Tuning a nanobody against Cullin-3

Cullin-3 target sequence: MSVLEEGLVIMMLGERVRKARQKVAAKQGESDPERKETRQKVDDDRKHEIEAAIVRIMKSRKKMQHNVLVAEVTQQLKARFLPSPVVIKKRIEGLIEREYLARTPEDRKVYTYVA

Starting nanobody sequence: QVQLQESGGGLVQAGGSLRLSCAASERISRDYAMGWFRQGPGKEREFAAAILPIADKTYYADSVKGRFTISRDNDKNTVYLQMNSLKPDDTAVYYCAAGSNLKPREVGKLDKYDYWGQGTQVTVSS

Here is the predicted structure of the unmutated complex.
């Protein structure tokens, strides 16, 4: 069995386990509020860490271009988790709405720290 | 429901220091700004300091800047106000407050805080 065929078998087994887990949950009636709550807590923790990193970086730098800010946030967080650029952008936009950051008048892809 | 209880007030000579504590009955939310306000005799309640939930960004009234330091310990659900170089004009009842989703420009606005403690008296003698 080649490495490619072995990898395909492992992937197919993973799908079967996932499908069986869904079927058991439906038949057992287990809505797992404890698993849902744990996943929500992890997602909230990660959102908070991204926002805190953005504000720390911007407090230090004062003014930054979008792509440079994304790279610095990613560099600071990569040991804990890898944030997606789409999620970082969403957090930046929320921070602008909440007036932690502002866009420059001359270039909307440049941000400033609101003191 | 968040309940806030201040402690650490008292009588101190001018030039002295005090540390106020504000204990929350529930876990302080990552979305809560925490503030200290003060009310001197016959005066309106005024802003002293705030700490925002994102990156612990801090703000101070000009009258206390450089002398007061706000901080929080999320493990203890407690916010602190370290007050150094105290002056008689700092004599007031100090109130802890919590508000959700405050913008930085709103930290001094009393109506943006949803929960208030009962206050602790600080008296600074000359």
């Amino acid at each position: 069995m080649s490495v490619l065929e072995e990898g395909l078998v492992i992937m197919m087994l993973g799908e079967r386990v996932r499908k069986a887990r869904q079927k058991v949950a439906a038949k057992q009636g287990e809505s797992d509020p404890e698993r849902k709550e744990t996943r929500q807590k992890v997602d909230d923790d990660r959102k908070h860490e991204i926002e805190a990193a953005i504000v720390r970086i911007m407090k230090s730098r004062k003014k930054m271009q979008h792509n440079v800010l994304v790279a610095e946030v990613t560099q600071q967080l990569k040991a804990r988790f890898l944030p997606s650029p789409v999620v970082i952008k969403k957090r930046i936009e929320g921070l602008i709405e909440r007036e932690y950051l502002a866009r420059t008048p001359e270039d909307r892809k440049v941000y400033t720290y609101v003191a | 429901q968040v309940q806030l209880q201040e402690s650490g007030g008292g009588l101190v000579q001018a030039g002295g220091s005090l540390r106020l504590s504000c204990a929350a009955s529930e876990r302080i939310s990552r979305d809560y700004a925490m503030g200290w306000f003060r009310q001197g005799p016959g005066k309106e309640r005024e802003f002293a300091a705030a700490i925002l939930p994102i990156a612990d960004k801090t703000y101070y009234a000009d009258s206390v800047k450089g002398r007061f330091t706000i901080s929080r310990d999320n493990d203890k659900n407690t916010v602190y106000l370290q007050m150094n170089s105290l002056k008689p004009d700092d004599t007031a009842v100090y109130y802890c407050a919590a508000g959700s989703n405050l913008k930085p420009r709103e930290v001094g606005k009393l109506d943006k805080y949803d929960y208030w403690g009962q206050g602790t008296q600080v008296t600074v003698s000359s």

The site on Cullin-3 combines helical residues, including His48, Glu51, Ala52, Val55, Leu95, Glu97 and Arg98, with Glu99 and Tyr100 in a loop and Tyr113 on a strand. Numbering is sequential along each chain, not by an antibody scheme.

All three nanobody binding loops take part. In CDR1, Arg30 forms a salt bridge with target Asp45. In CDR2, Ile54 sits among target Glu51, Val55, Leu95 and Tyr100. In CDR3, Lys103 and Arg105 pair with target Glu99.

Every structure and effect on binding here is computed, not measured, and reflects a prediction model's judgment of the interface. Each step is compared with the reference, the best design so far, initially the starting nanobody.

1. Proline 104 to histidine changes a CDR3 residue that rests against target Glu99 and Tyr100. The mutation is predicted to destabilize the complex and is dropped. The variant cannot be placed reliably, so its contacts are unknown. Proline restricts the backbone and may help shape this loop.

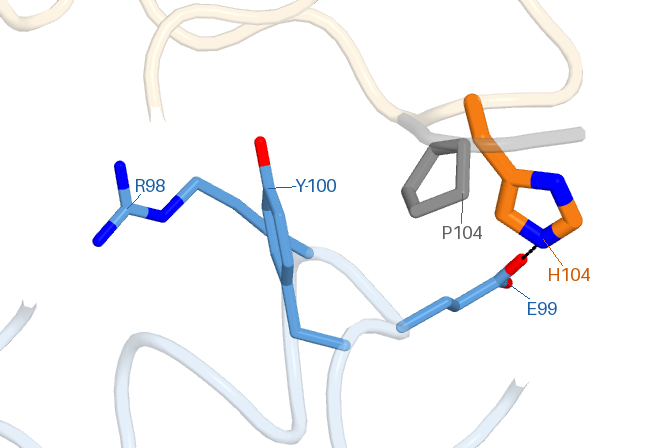
Proline 104 to histidine near target Arg98, Glu99 and Tyr100, with the old side chain gray, the new one orange and target residues blue. Only one of the repeated predictions is pictured each time, with dashes for its possible hydrogen bonds; the description keeps to bonds found in a majority of the models.

2. Arginine 30 to tryptophan, isoleucine 54 to serine, leucine 102 to arginine and lysine 103 to methionine come together. Arg30 and Lys103 hold salt bridges, Ile54 fills the patch around target Val55, and Leu102 grazes target Tyr100. The set is predicted to destabilize the complex severely and is discarded. No dependable arrangement emerges. Removing both charge pairing and nonpolar packing could explain this, but no single mutation can be blamed.

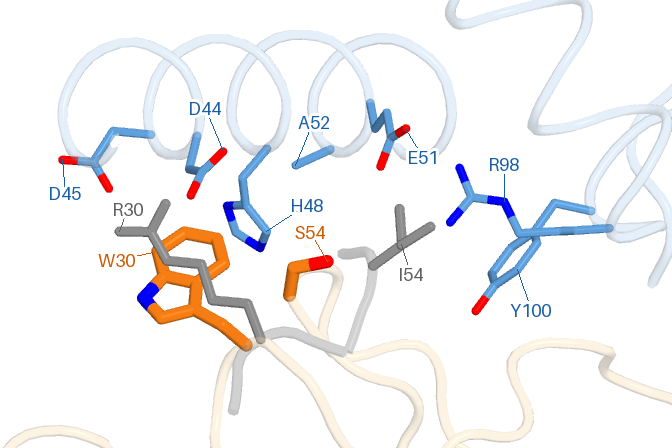
Arginine 30 to tryptophan and isoleucine 54 to serine, overlaid on the earlier pose near target Asp45, His48 and Tyr100.

3. Alanine 55 to isoleucine enlarges a CDR2 side chain that touches target Val55. Predicted stability is essentially unchanged, and the reference stays. Isoleucine keeps that contact, while binder Ile54 trades target Leu95 for Ala52 and binder Lys57 loses its hold on target Tyr100 and the Val114 backbone. Gains and losses may cancel.

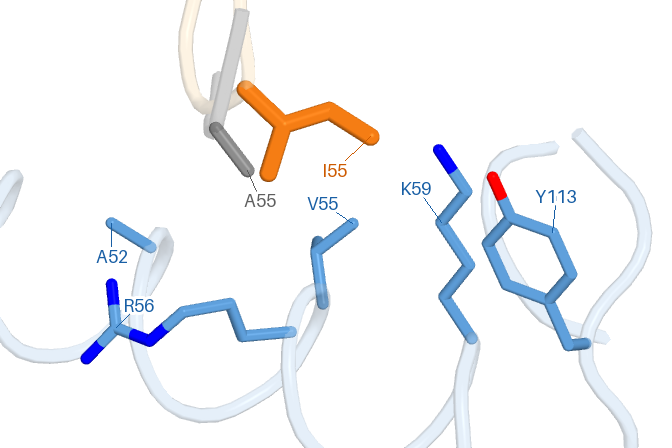
Alanine 55 to isoleucine near target Val55, Lys59 and Tyr113.

4. Proline 53 to tryptophan alters a CDR2 residue that only brushes target His48 and Tyr100. This is predicted to destabilize the complex, so proline remains. The variant's placement is uncertain; the loop may need proline's rigidity or lack room for an indole ring.

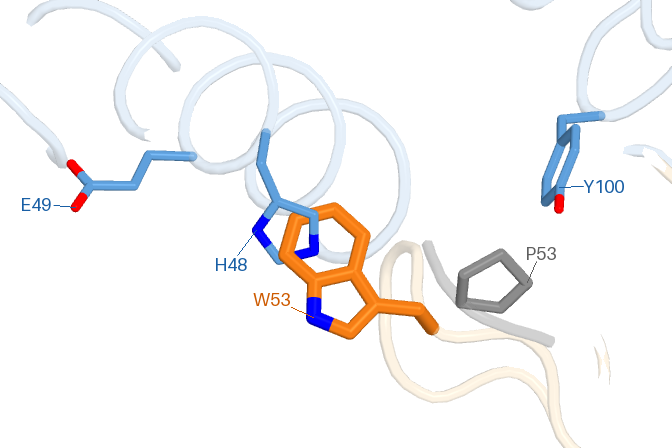
Proline 53 to tryptophan, overlaid on the earlier pose near target His48, Glu49 and Tyr100.

5. Alanine 55 to phenylalanine puts an aromatic ring where a methyl group meets target Val55. Strong destabilization is predicted, and the mutation is set aside. There is no trustworthy pose to inspect. Since isoleucine is tolerated, the longer, rigid ring may exceed the available space.

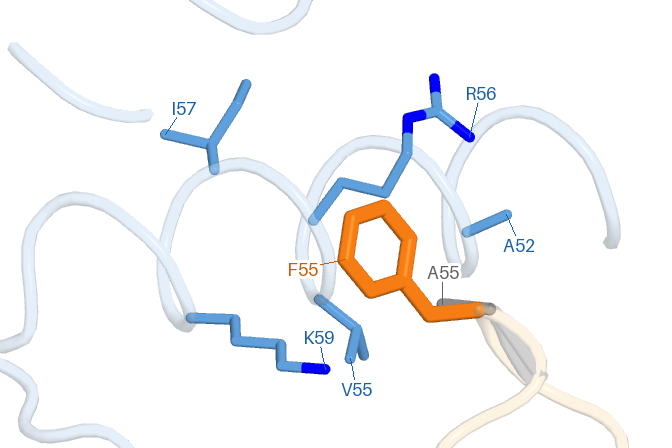
Alanine 55 to phenylalanine, overlaid on the earlier pose near target Val55, Arg56 and Lys59.

6. Isoleucine 54 to methionine changes the residue nestled among target Glu51, Val55, Leu95 and Tyr100. It is predicted to stabilize the complex, and this variant becomes the reference. Met54 lies against Glu51, Val55 and Tyr100. Binder Asp31 gains a hydrogen bond to target His48, and binder Lys103 exchanges packing against target Arg98 and Glu99 for a salt bridge with Glu97. Binder Ala55 eases away from target Val55. A flexible, unbranched side chain may let the loops settle more comfortably.

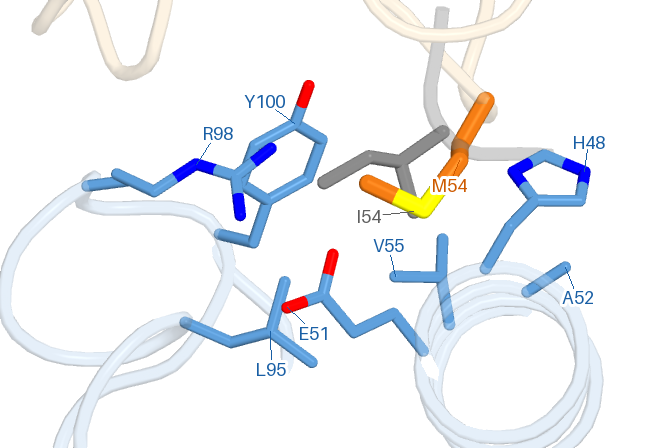
Isoleucine 54 to methionine among target Glu51, Val55, Leu95 and Tyr100.

7. This step combines aspartate 31 to isoleucine, methionine 54 to isoleucine, asparagine 101 to aspartate and leucine 102 to phenylalanine. Asp31 bonds to target His48, Met54 occupies the Val55 patch, and Asn101 and, faintly, Leu102 touch target Arg98. The combination is predicted to destabilize the complex greatly and is not kept. Its contacts cannot be assigned. Undoing step 6 and removing a hydrogen-bonding side chain may both contribute.

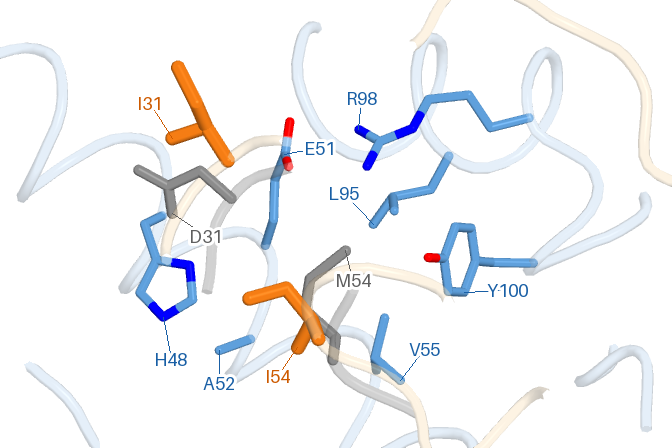
Methionine 54 to isoleucine and aspartate 31 to isoleucine, overlaid on the earlier pose near target His48, Val55 and Tyr100.

8. Proline 104 to histidine is tried on the Met54 reference, where proline leans on target Glu99. The prediction is a large destabilization, leaving the reference as it is. Histidine touches Glu99 and hydrogen-bonds to it, but the nanobody shifts on the target. The local bond apparently does not repay the wider rearrangement.

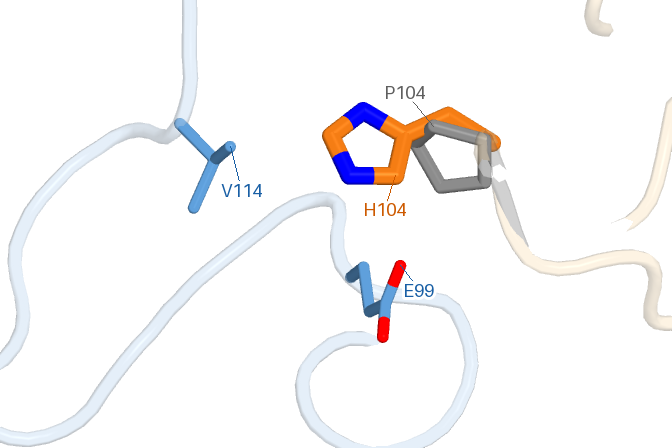
Proline 104 to histidine near target Glu99 and Val114, with the old binder overlaid on the new pose.

9. Proline 53 to valine replaces a residue now in light contact with target Arg98 and Tyr100. Valine is predicted to destabilize the complex sharply and is rejected. No reliable binding mode results. With both a modest and a bulky replacement disfavored, proline's backbone constraint seems a likelier explanation than size alone.

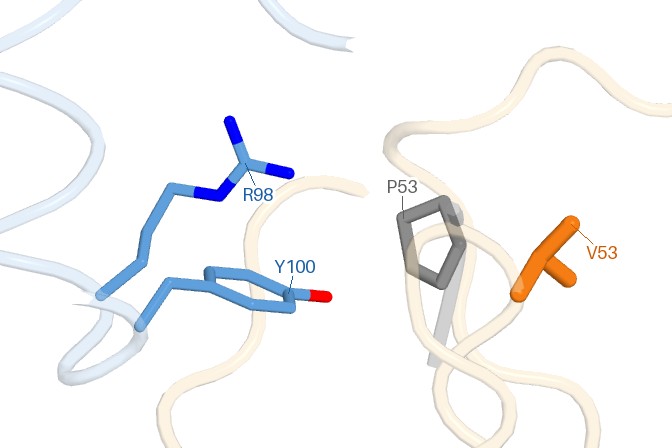
Proline 53 to valine near target Arg98 and Tyr100.

10. Alanine 55 to asparagine adds an amide where the binder just skims target Val55, Lys59, Tyr100 and Tyr113. The mutation is predicted to stabilize the complex and joins Met54 in the reference. Asn55 rests against Tyr100 and hydrogen-bonds to Tyr113. Binder Lys57 leaves Tyr100 and moves its hydrogen bond from the backbone of target Val114 to that of Ala115. A compact amide probably suits this spot because it offers tyrosine a polar partner, which isoleucine and phenylalanine cannot.

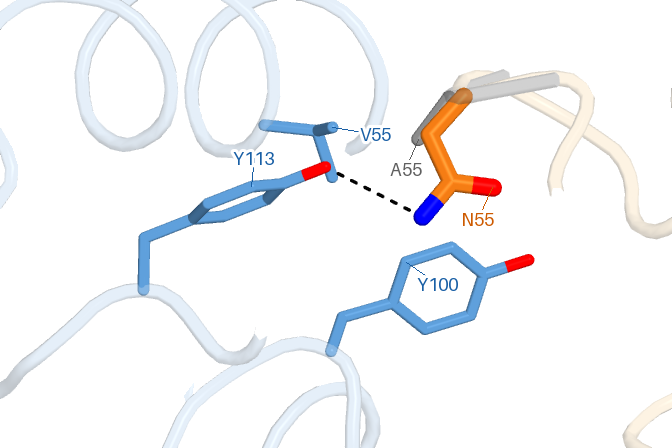
Alanine 55 to asparagine near target Val55, Tyr100 and Tyr113.

11. Serine 29 to valine accompanies aspartate 31 to arginine, methionine 54 to isoleucine and asparagine 55 to isoleucine. Ser29 has no lasting target contact, Asp31 and Asn55 bond to target His48 and Tyr113 respectively, and Met54 spans the Val55 patch. Together they are predicted to destabilize the complex strongly, and none is retained. The pose moves, both hydrogen bonds disappear, and Ile54 misses target Glu51 and Leu95. These losses plausibly add up, though their shares are unknown.

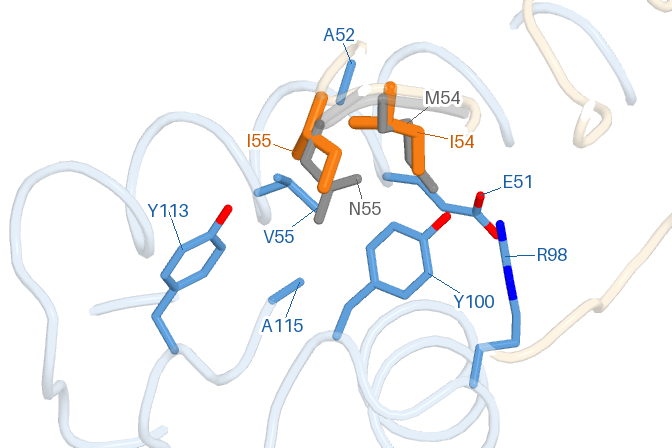
Methionine 54 to isoleucine and asparagine 55 to isoleucine near target Val55, Tyr100 and Tyr113.

12. Proline 104 to histidine is now made with Asn55 present, the proline still lying against target Glu99. It is predicted to destabilize the complex, so the reference holds. His104 keeps the packing and adds a hydrogen bond from its backbone to Glu99, which binder Lys103 also now touches. These gains do not explain the outcome.

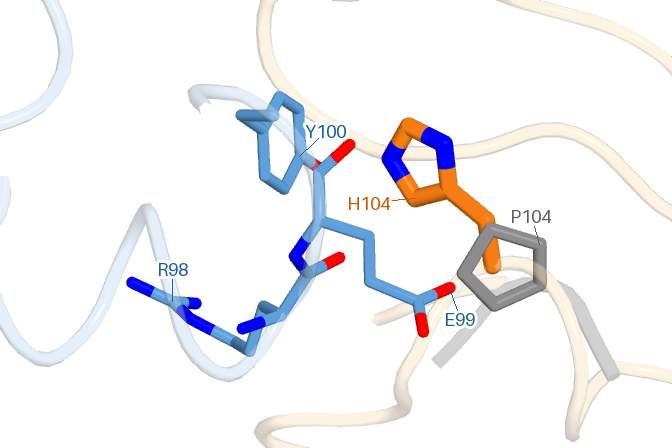
Proline 104 to histidine beside target Arg98, Glu99 and Tyr100.

13. Leucine 102 to phenylalanine changes a CDR3 residue at the fringe of target Arg98. Destabilization is predicted, and leucine stays. The ring makes only the same glancing contact, while binder Asn101 loses its packing against Arg98. The cost may therefore come through the neighboring residue.

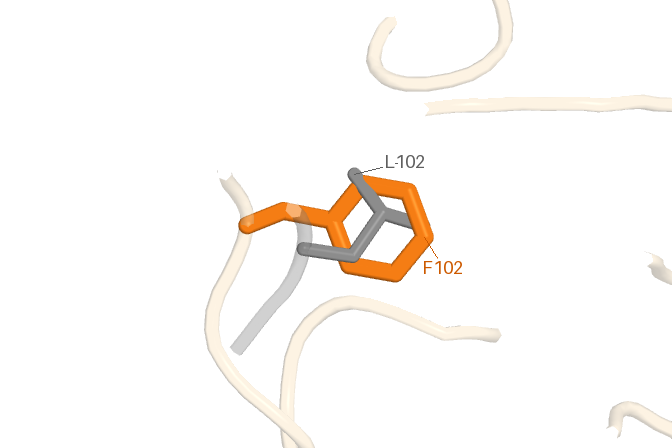
Leucine 102 to phenylalanine, with the old binder overlaid on the new pose and no target residue close enough to draw.

14. Leucine 102 to glutamine makes the same position, marginally touching target Arg98, polar. This is predicted to destabilize the complex heavily and is dropped. Gln102 contacts target Arg98 and Tyr100 and hydrogen-bonds to the latter. However, binder Met54, Lys57 and Asn101 lose contacts with target Ala52, Ala115 and Arg98, respectively. Drawing position 102 into the interface may disturb more useful interactions.

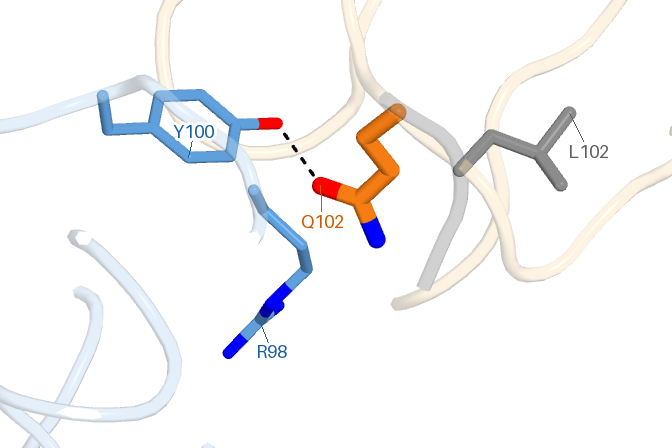
Leucine 102 to glutamine near target Arg98 and Tyr100.

15. Leucine 52 to proline affects a CDR2 residue that lightly meets target Tyr100. A major destabilization is predicted, so leucine is retained. The variant has no well-defined placement. Proline lacks a backbone amide hydrogen and, directly before binder Pro53, may distort the loop carrying Met54 and Asn55.

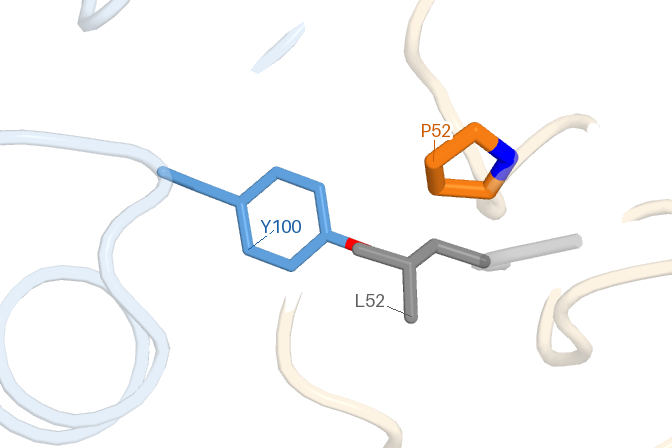
Leucine 52 to proline near target Tyr100.

16. Aspartate 31 to asparagine, proline 104 to histidine, arginine 105 to serine and glycine 108 to serine are combined. Asp31 bonds to target His48, Pro104 and, weakly, Arg105 touch target Glu99, and Gly108 has no persistent target contact. The set is predicted to stabilize the complex, and all four enter the reference. Asn31 keeps the His48 bond and adds packing. His104 hydrogen-bonds to the target Arg98 backbone through both side chain and backbone, bonds to Glu99 through its backbone, and lies against Glu99 and Tyr100. Ser105 also bonds to Glu99, while Ser108 stays out of steady contact. Binder Lys103 regains packing against Arg98 and Glu99, though Lys57 loses its bond to target Ala115. Since histidine alone is disfavored on earlier references, its companions may help it fit, perhaps through the smaller residue at 105. No mutation can be credited individually.

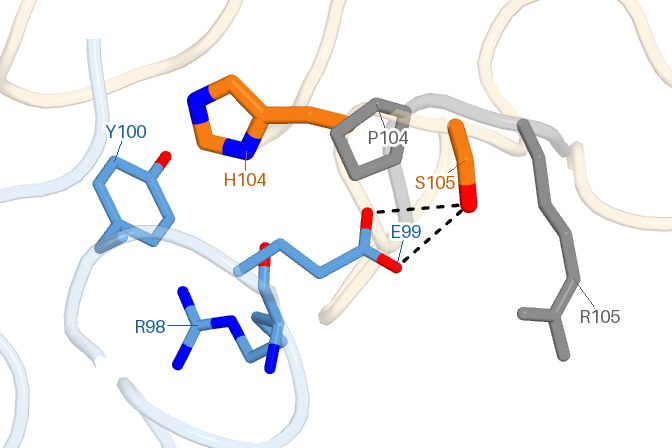
Proline 104 to histidine and arginine 105 to serine near target Arg98, Glu99 and Tyr100.

17. Arginine 30 to isoleucine comes with asparagine 101 to aspartate, leucine 102 to serine and serine 105 to asparagine. Arg30 grazes target His48, Asn101 and, faintly, Leu102 touch target Arg98, and Ser105 bonds to target Glu99. These mutations are predicted to destabilize the complex severely and are discarded. Ile30 gains packing against target His48 and Ala52, and Asp101 forms a salt bridge with Arg98. Yet Asn105 disengages, binder Asn55 loses its bond to target Tyr113, and binder Lys103 loses its Glu97 salt bridge and Glu99 packing. The broken network probably outweighs the gains.

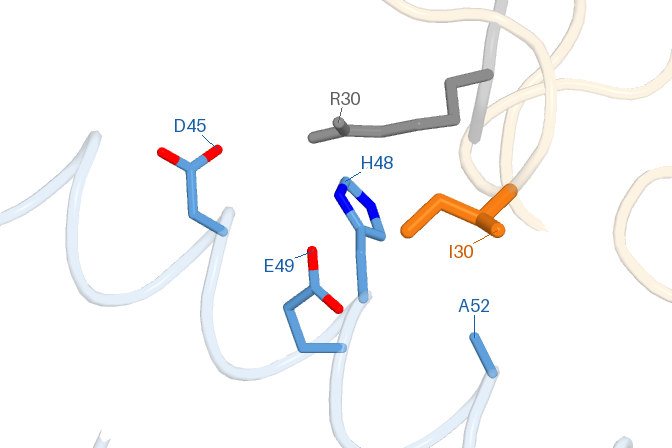
Arginine 30 to isoleucine near target Asp45, His48, Glu49 and Ala52.

The best design is the reference from step 16, predicted to form a far more stable complex than the starting nanobody. It carries Asn31, Met54, Asn55, His104, Ser105 and Ser108.

Final sequence: QVQLQESGGGLVQAGGSLRLSCAASERISRNYAMGWFRQGPGKEREFAAAILPMNDKTYYADSVKGRFTISRDNDKNTVYLQMNSLKPDDTAVYYCAAGSNLKHSEVSKLDKYDYWGQGTQVTVSS

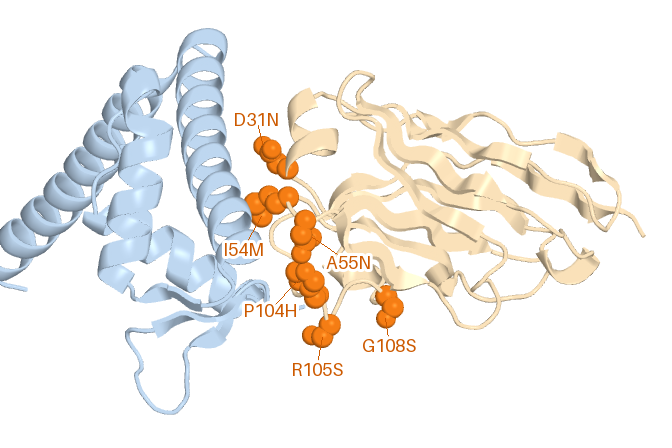
The whole final complex, with Cullin-3 pale blue, the nanobody pale orange and side chains that differ from the start as orange spheres.

Against this Cullin-3 surface, the predictions favor a nonpolar anchor surrounded by polar contacts. In CDR2, that means flexible methionine at 54 against target Ala52, Val55 and Tyr100, and a compact amide at 55 reaching target Tyr113. Proline is preferred at 53, where the final backbone bonds to target Tyr100. In CDR1, position 31 suits a small hydrogen-bonding partner for target His48.

In CDR3, the favored arrangement has Asn101 against target Arg98, positively charged Lys103 paired with target Glu97, and His104 with Ser105 bonding along target Arg98 and Glu99. That last pair is supported only alongside Asn31 and Ser108.

The predictions disfavor proline at binder position 52, phenylalanine at 55, histidine at 104 on its own, and phenylalanine or glutamine in place of Leu102. They also suggest caution with any new hydrogen bond or salt bridge that comes at the expense of contacts elsewhere in the interface.